# Reading an antibody interface on a Sporosarcina VOC family protein

The target is a VOC family protein from Sporosarcina, possibly a single domain of it. The site covers a helix, the loop that follows it and a patch on another helix. Everything said here about structures and binding comes from computational prediction rather than measurement.

Target sequence: MLFEKIDTVFIPVRNLDSALHFYVDVLGGTPGWKDDNGVYQAVTFGDTSVTLCTNQHEHEQQTNRSLFSLYTASIVEAQAYLTSHGTDVSNIMEDGAKYLIAQDPDGNRIEVCSY

Starting antibody Fv: VH: DVQLQESGPSLVKPSQTLSLTCSVTGDPITNGAWSWIRKFPGNRLEYMGYVITTGNTRYNPSLKSRISITRDTSKNQYYLDLNSVTTEDTATYYCANNLGEYWGQGTLVTVSA VL: DIVLTQSPATLSVTPGNSVSLSCRASQSEDVVVHWYQQKSHESPRLLIKFTKYLESGIPSRFSGSGSGTDFTLSINSVETEDFGMYFCQQVNINGITFGGGTKLEIK

Structure prediction before any mutation:
């Protein structure tokens, strides 16, 4: 199979320290590979990762679309958890699966879902 | 270890603005949610509002016309301003992180002529 | 706003016995609650978060349960240090509220 897997999702961030607090301390990801210049930092969730990057023009790339989706066993618990930790989150919505939209410190949209 | 400490006046006159400071050590106030909660005589707790990582605030609707929560990230402090106080605002005021994970010691503010 | 109703207002118990404290939410949809203890002259202390998760450092005789609108804090084999006020709190993106409290006192 020529394309074997999704390797990573690149997440544009302005401040690596605040992004790491969100992706590691709040979301529970595991820090992974980083480059020598401090531009890229991988964070692993299960078998795949996201890669935080500071070298993009993030102020002009805010979108209304989610960059990726995280699975949770309990969407209600996830919403309360994220709210308690200062995360901007939406109401729980349903379209086949239950989901919500969270924003990271740079305004990147992340879906959280349960099915 | 996160530690929070309230400071400010213990006595405020009616119609004035109550202003309090929460000094935080052990975690940057840019991480998480940072709130003000008060306890009235008679043991009733009231959530007042909070500021989050982006600097955005959320307020109890009953206070929205009178409350302001601000922060100074360089001092690792956040602030409560409550305008136009009355004697019914007499309470012990607490600062707390993540909506109640750690609390300050509390400061009693009496509103009296 | 979601109103949380705690019952009973006062609960008298002999140390060694078990108790359950009730918290009921006014809305019928998906709510979680936190439970706090406040002893005289102290700040509130978080016991149970997100309905059922014991906070680090809290004795295992404390437990939380419930779903929908009905939530319970249970204390197995009450100790003398457990007497005081107990508050439930709900966290919702549309508001955060506390219950009126239950005073746990020696019988």
């Amino acid at each position: 199979m020529l394309f074997e897997k999704i390797d990573t999702v690149f997440i544009p961030v302005r401040n690596l320290d605040s992004a790491l607090h969100f992706y590691v301390d709040v979301l529970g990801g595991t820090p992974g590979w980083k480059d020598d210049n401090g531009v890229y930092q991988a964070v692993t969730f299960g078998d795949t990762s996201v890669t935080l990057c500071t070298n993009q023009h993030e102020h002009e790339q805010q979108t209304n679309r989610s960059l990726f989706s995280l699975y949770t066993a309990s969407i209600v618990e996830a919403q309360a958890y994220l709210t308690s930790h200062g995360t901007d989150v939406s109401n729980i919505m349903e379209d086949g699966a239950k989901y919500l939209i969270a924003q990271d410190p740079d305004g990147n949209r992340i879906e959280v879902c349960s099915y | 270890d996160v530690q929070l400490q309230e400071s400010g006046p213990s006595l405020v006159k009616p119609s004035q603005t109550l202003s309090l400071t929460c000094s935080v050590t052990g975690d940057p106030i840019t991480n998480g949610a940072w709130s003000w909660i008060r306890k009235f005589p008679g043991n009733r707790l009231e959530y007042m509002g909070y500021v989050i990582t982006t600097g955005n605030t959320r307020y109890n609707p009953s206070l929205k016309s009178r409350i302001s929560i601000t922060r100074d990230t360089s001092k690792n402090q956040y602030y409560l301003d409550l305008n136009s106080v009355t004697t019914e605002d007499t309470a012990t005021y607490y600062c707390a992180n993540n909506l109640g994970e750690y609390w300050g010691q509390g400061t009693l503010v009496t509103v009296s002529a | 706003d979601i109103v949380l109703t705690q019952s009973p207002a006062t609960l008298s118990v002999t140390p060694g016995n078990s108790v359950s404290l009730s918290c009921r939410a006014s809305q019928s949809e998906d709510v979680v609650v936190h439970w706090y203890q406040q002893k005289s002259h102290e700040s509130p202390r978080l016991l149970i978060k997100f309905t059922k998760y014991l906070e680090s450092g809290i004795p295992s005789r404390f437990s939380g349960s419930g779903s929908g609108t009905d939530f319970t804090l249970s204390i197995n084999s009450v100790e003398t240090e457990d007497f005081g006020m107990y508050f439930c709190q709900q966290v919702n993106i549309n508001g955060i509220t506390f219950g009126g409290g239950t005073k746990l006192e020696i019988k």

On the target, the main helix spans Val76 to His85, the loop runs from Gly86 to Asn91, and the other helix contributes Asp17 and His21. Binder residues are marked HC (heavy chain) or LC (light chain) and numbered sequentially along each chain. Unmarked residues belong to the target. Each round is compared with the parent, meaning the best design so far.

## 1. HC N31F

HC Asn31, in CDR-H1, rests against His21. Under N31F, the predicted affinity does not move appreciably.

The phenylalanine keeps His21 and also reaches Ser18, so extra contact alone seems to buy little here. The starting design remains the parent.

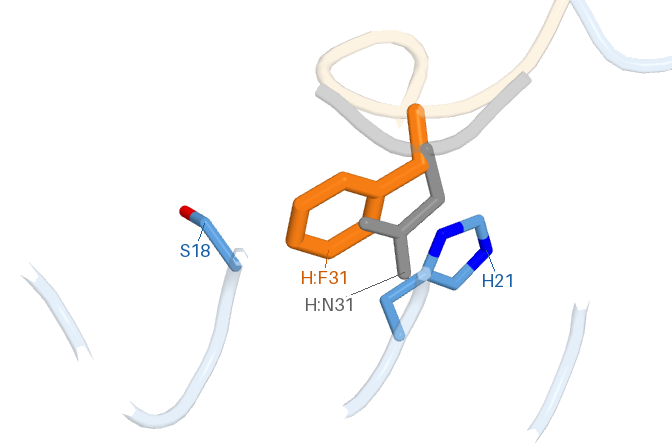
HC N31F beside Ser18 and His21, with the old side chain gray, the new one orange and target residues blue. Each close-up shows one of several predicted models, with close polar atoms joined by dashes; the description keeps to bonds found in a majority of the models.

## 2. LC V32Y

LC Val32, in CDR-L1, only grazes Val76 and Ala80. V32Y greatly weakens predicted binding.

No reliable binding arrangement emerges. A plausible reading is that tyrosine is too large for the space against the helix: a light contact need not mean spare room. The swap is dropped.

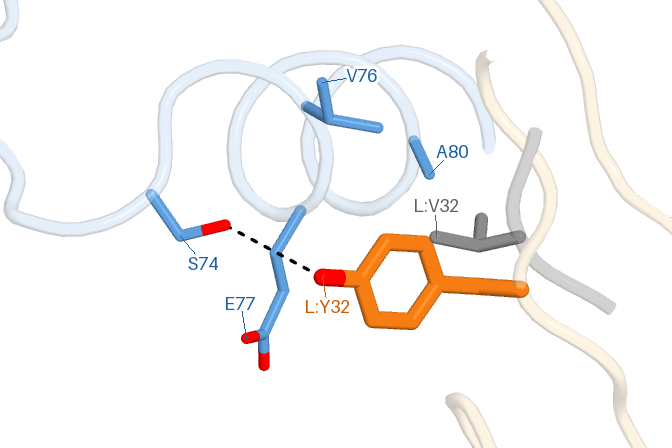
LC V32Y with Val76, Glu77 and Ala80.

## 3. LC I93S

LC Ile93, in CDR-L3, lies across Gln79, Val89, Ser90 and Asn91. Predicted affinity after I93S is essentially unchanged.

Serine gives up Val89 and Ser90 but hydrogen-bonds to Gln79 and Asn91. Those bonds probably offset the lost packing. The parent keeps isoleucine.

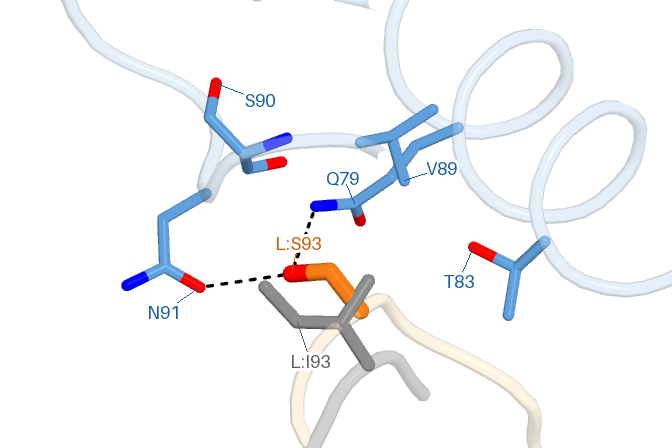
LC I93S with Gln79, Val89, Ser90 and Asn91.

## 4. LC F50I

LC Phe50, in CDR-L2, covers Glu77, Ala80 and Tyr81. The F50I variant should, by prediction, bind about as well as the parent.

Isoleucine loses Ala80, while LC His34 gains a hydrogen bond to Ser84 and LC Lys52 a salt bridge to Glu77. These may compensate for the smaller side chain. Phenylalanine stays.

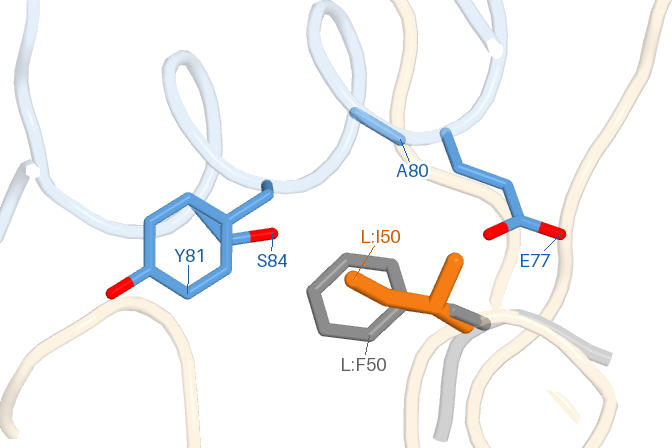
LC F50I with Glu77, Ala80, Tyr81 and Ser84.

## 5. HC N31D/G32R and LC F50P/K52V

HC Asn31 meets His21, HC Gly32 skims His85 and Gly86, LC Phe50 lies on the main helix, and LC Lys52 has no lasting contact. The calculations indicate that this set strongly disfavors complex formation.

The complex is too uncertain to read contacts from. Proline could distort CDR-L2 and arginine could crowd the glycine's position, but neither is tested alone here. Nothing is kept.

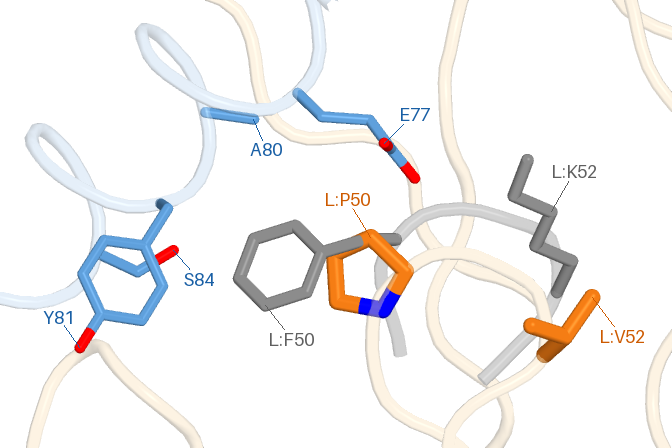
LC F50P/K52V with Glu77, Ala80 and Tyr81.

## 6. HC L99P and LC F50Y/Y53E

HC Leu99 contacts Thr83 and Ser84, LC Phe50 covers Glu77, Ala80 and Tyr81, and LC Tyr53 hydrogen-bonds to Glu77. This variant is expected to show much weaker binding than the parent.

Again the model finds no dependable placement. A glutamate facing Glu77 would be repelled, and proline may strain CDR-H3, though the blame cannot be divided. The parent stands.

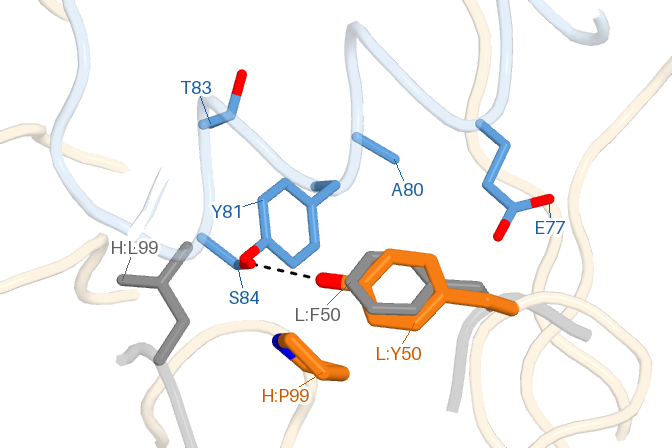
LC F50Y and HC L99P with Glu77, Tyr81, Thr83 and Ser84.

## 7. HC N98L/L99A and LC Y53K

In CDR-H3, HC Asn98 touches Ser84 and His85, and HC Leu99 touches Thr83 and Ser84. LC Tyr53 leans on Glu77 and hydrogen-bonds to it. Under these swaps, the predicted affinity moves upward.

HC Leu98 takes over Thr83 and Ser84, leaving HC Ala99 just brushing Ser84, while LC Lys53 forms a salt bridge with Glu77. Leucine may fit the helix end better from its new position, and lysine complements the acid. The credit belongs to the set, which becomes the parent.

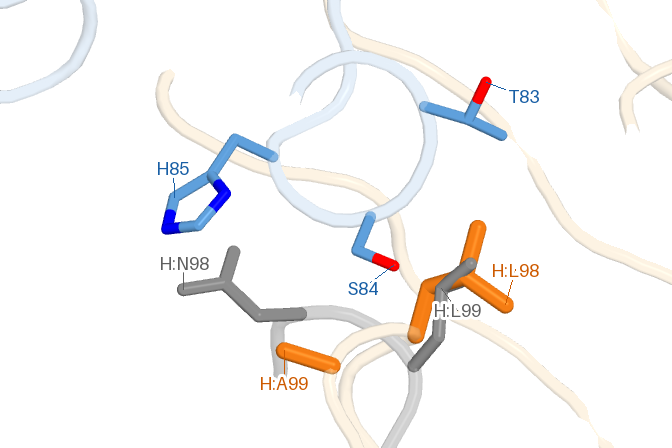
HC N98L/L99A with Thr83, Ser84 and His85.

## 8. HC N31T/G32R/T53S and LC V91P

HC Asn31 contacts His21, including through a backbone hydrogen bond, and HC Gly32 skims His85 and Gly86. HC Thr53 hydrogen-bonds to the Gly86 backbone, and LC Val91 sits against Thr83. The combination weakens predicted binding.

HC Thr31 and HC Arg32 make only glancing contacts, HC Ser53 keeps just the backbone-to-backbone bond, and LC Pro91 shifts to Ala80. LC Ile93 loses Ser90 and Asn91. LC Asp30 gains Val76 and a salt bridge to the target's Lys98, apparently too little to cover the losses. The set is discarded.

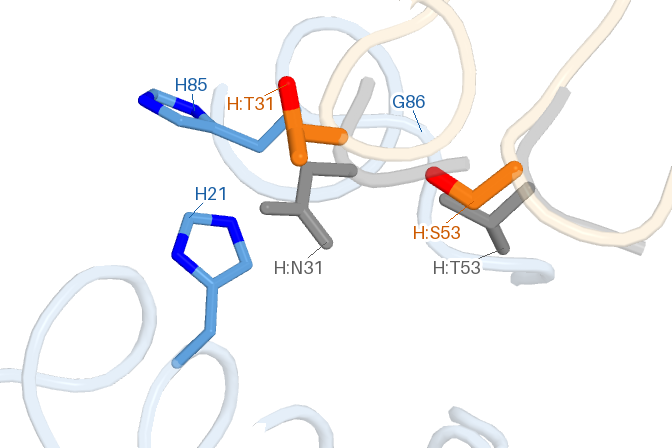
HC N31T/T53S with His21, His85 and Gly86.

## 9. HC G32Y

HC Gly32 lies lightly against His85 and Gly86. Computed affinity after G32Y is reduced.

The tyrosine finds no steady partner, and LC Asn94 loses its hydrogen bond to Asn91. Glycine may allow a close approach or a loop shape that tyrosine disturbs, with effects reaching the other chain. Glycine stays.

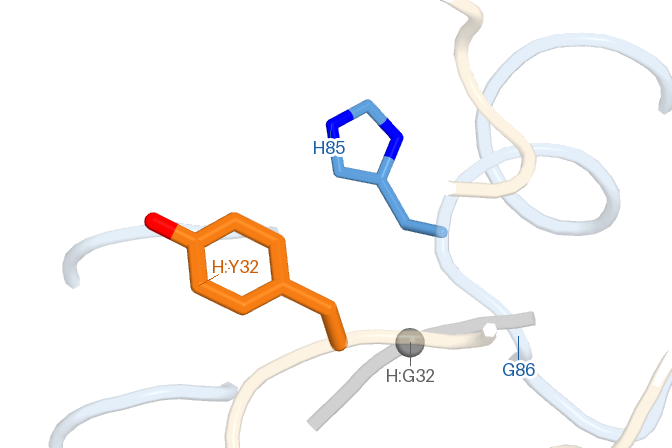
HC G32Y with His85 and Gly86.

## 10. HC N31R

HC Asn31 still rests on His21, with a backbone hydrogen bond. The N31R variant should, according to the model, bind more tightly than the parent.

Arginine keeps the His21 contact without that bond, so the contacts don't explain the gain. Attraction to nearby Asp17 is conceivable and would fit the neutral result with phenylalanine, but no salt bridge appears. This is the new parent.

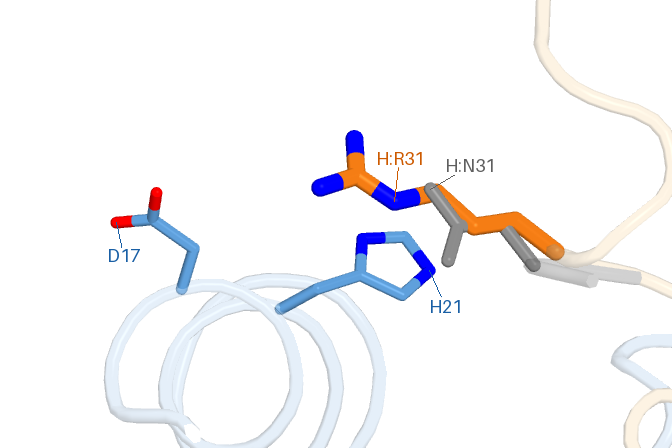
HC N31R with Asp17 and His21.

## 11. HC R31L/I52H/L98S and LC N94Q

HC Arg31 meets His21, HC Ile52 lies over Gly86 and Asp88, HC Leu98 covers Thr83 and Ser84, and LC Asn94 hydrogen-bonds to Asn91. The calculations indicate that these swaps heavily disfavor the complex.

No trustworthy structure results. Removing the helpful arginine and shrinking the leucine while altering other contacts probably takes away too much at once. None is carried forward.

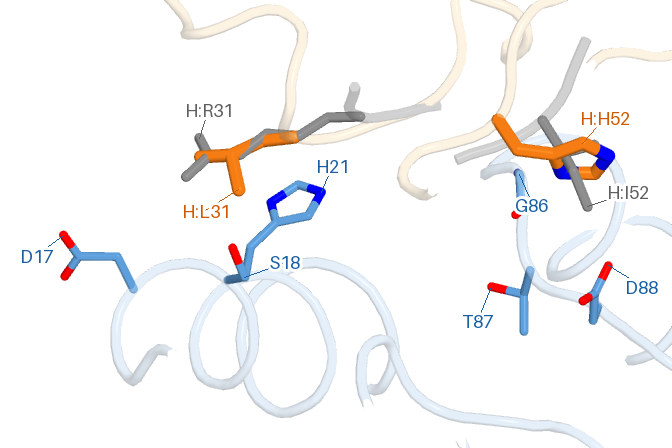
HC R31L/I52H with His21, Gly86 and Asp88.

## 12. HC G32D/I52L/L98I and LC N94R

HC Gly32 skims His85 and Gly86, HC Ile52 touches Gly86 and Asp88, HC Leu98 covers Thr83 and Ser84, and LC Asn94 bonds to Asn91. This variant is predicted to show far weaker binding than the parent.

HC Ile98 preserves the helix contacts and HC Asp32 stays marginal, but HC Leu52 loses Gly86, LC Arg94 has no stable partner, and LC Phe50 leaves Glu77. HC Ala33 picks up Gly86 and HC Thr54 bonds to Asp88. The lost Asn91 bond and the replaced glycine are both suspects. The parent is retained.

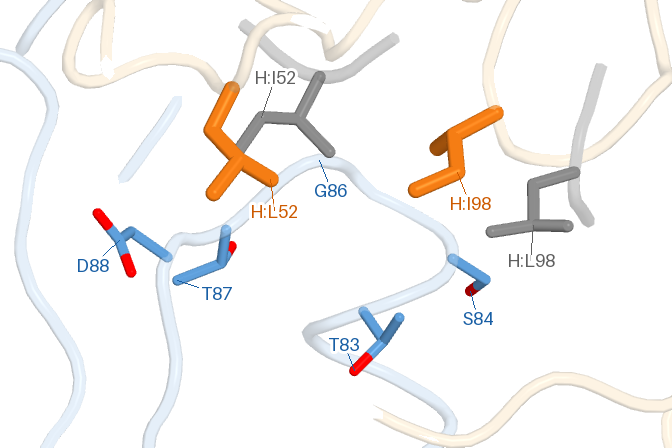
HC I52L/L98I with Thr83, Ser84, Gly86 and Asp88.

## 13. HC I52N/T53S/T54S and LC V31L

In CDR-H2, HC Ile52 lies over Gly86 and Asp88, HC Thr53 bonds to the Gly86 backbone, and HC Thr54 has no consistent contact. LC Val31 grazes Val76. Under these swaps, the modelled affinity rises.

HC Asn52, HC Ser54 and the unchanged HC Asn56 now all hydrogen-bond to Asp88. HC Ser53 preserves the Gly86 bonds, and LC Leu31 still only grazes Val76. Giving the carboxylate hydrogen-bond donors in place of a hydrocarbon neighbor is the likely benefit, although no swap is isolated. The whole set enters the parent.

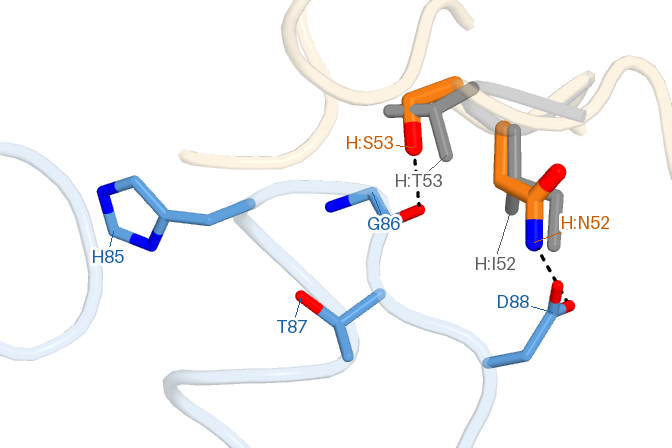
HC I52N/T53S with Gly86, Thr87 and Asp88.

## 14. HC N56H/A99Y and LC F50V/I93N

HC Asn56 bonds to Asp88, and HC Ala99 brushes Ser84. LC Phe50 covers Glu77, Ala80 and Tyr81, while LC Ile93 spans Gln79 and Val89 to Asn91. The combination sharply weakens predicted binding.

HC His56 keeps the Asp88 bond, HC Tyr99 meets Ser84 and His85, and LC Asn93 bonds to Gln79 and Asn91. LC Val50 retains only Glu77. Uncovering Ala80 and Tyr81 may be costly, as may added bulk at HC 99. The parent stays.

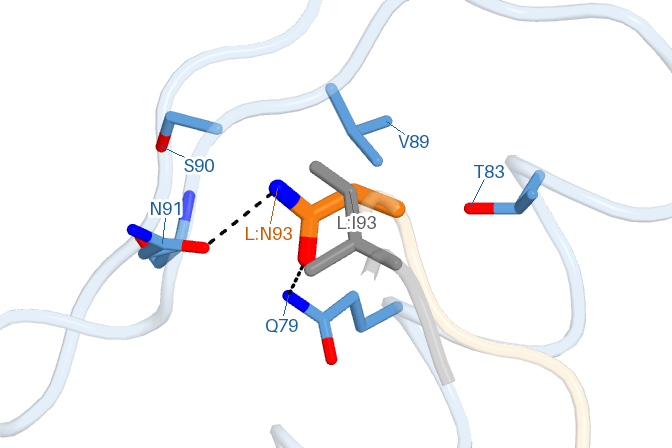
LC I93N with Gln79, Val89, Ser90 and Asn91.

## 15. HC G32H/S54N/L98Y and LC K53Y

HC Gly32 skims His85 and Gly86, HC Ser54 bonds to Asp88, HC Leu98 covers Thr83 and Ser84, and LC Lys53 pairs with Glu77. Predicted affinity after these swaps is greatly reduced.

HC Asn54 and HC Tyr98 keep their partners and HC His32 makes only slight contact, but the Glu77 salt bridge is gone. HC Asn52 trades Asp88 for the Thr87 backbone. HC Ala33 and HC Tyr50 reach Thr83 as LC Val91 leaves it, and LC Ile93 loses Ser90. Larger side chains may be shifting the fit on top of the lost charge pair. All are dropped.

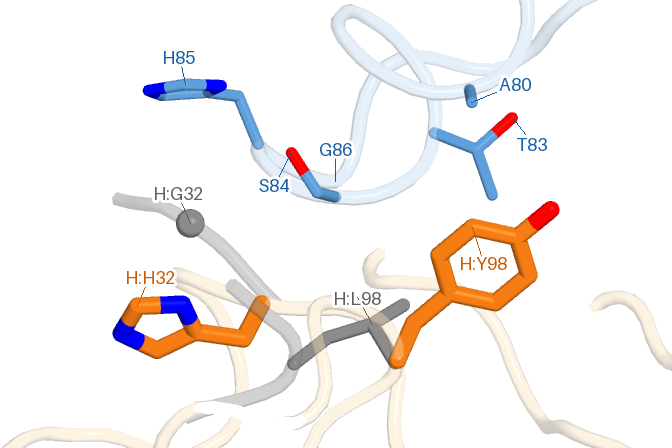
HC G32H/L98Y with Thr83, Ser84, His85 and Gly86.

## 16. LC I93T

LC Ile93 still spans Gln79, Val89, Ser90 and Asn91. The I93T variant should, computationally, bind about as tightly as the parent.

Threonine bonds to Gln79 and Asn91 and keeps Val89, while LC Asn94 loses its Asn91 bond. As with serine, gains and losses seem to cancel. Isoleucine remains.

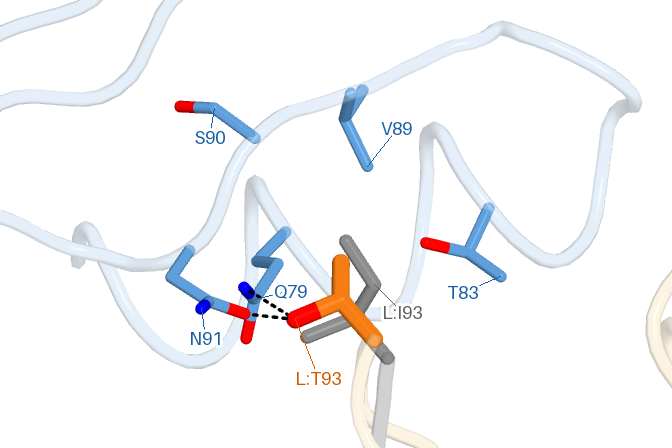
LC I93T with Gln79, Val89 and Asn91.

## 17. HC N52D and LC F50I/N94D

HC Asn52 touches Gly86 and bonds to Asp88, LC Phe50 covers Glu77, Ala80 and Tyr81, and LC Asn94 bonds to Asn91. The calculations indicate that this set strongly disfavors binding.

HC Asp52 keeps only Gly86. HC Ser54 and HC Asn56 also release Asp88, and HC Ser53 loses its backbone-to-backbone bond. LC Asp94 loses Asn91 and LC Ile50 loses Ala80. Since F50I alone is neutral in an earlier parent, the aspartates look responsible, especially the one that would repel Asp88. The parent is unchanged.

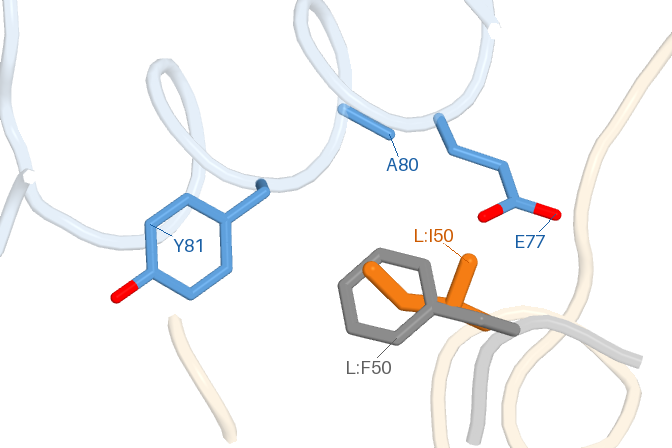
LC F50I with Glu77, Ala80 and Tyr81.

## What the predictions favor on this target

The best design comes from round 13 and carries HC N31R/I52N/T53S/T54S/N98L/L99A and LC V31L/Y53K. It is predicted to bind far better than the start, with a confidently modelled interface.

Final sequence: VH: DVQLQESGPSLVKPSQTLSLTCSVTGDPITRGAWSWIRKFPGNRLEYMGYVNSSGNTRYNPSLKSRISITRDTSKNQYYLDLNSVTTEDTATYYCANLAGEYWGQGTLVTVSA VL: DIVLTQSPATLSVTPGNSVSLSCRASQSEDLVVHWYQQKSHESPRLLIKFTKKLESGIPSRFSGSGSGTDFTLSINSVETEDFGMYFCQQVNINGITFGGGTKLEIK

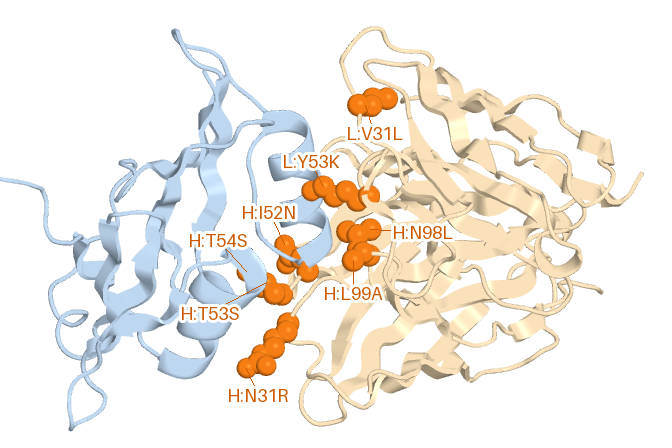
The final complex, with the target pale blue, the binder pale orange and changed side chains as orange spheres.

On the loop, the predictions favor small, neutral hydrogen-bond donors around Asp88 (HC Asn52, HC Ser54 and HC Asn56), with HC Ser53 holding the Gly86 backbone and LC Asn94 holding Asn91. LC 93 is flexible, accepting isoleucine, serine or threonine.

Along the main helix, they favor nonpolar packing by HC Leu98, LC Val32, LC Val91 and LC Phe50 (where isoleucine is tolerated), plus a positive charge at LC 53 facing Glu77. Beside His21, arginine at HC 31 is the only gain traced to a single swap.

They disfavor tyrosine at LC 32 or HC 32, and every design replacing HC Gly32 fares worse. Acids facing Glu77 or Asp88, prolines in the contact loops and replacements of LC Asn94 also look best avoided, though that evidence comes only from combined swaps.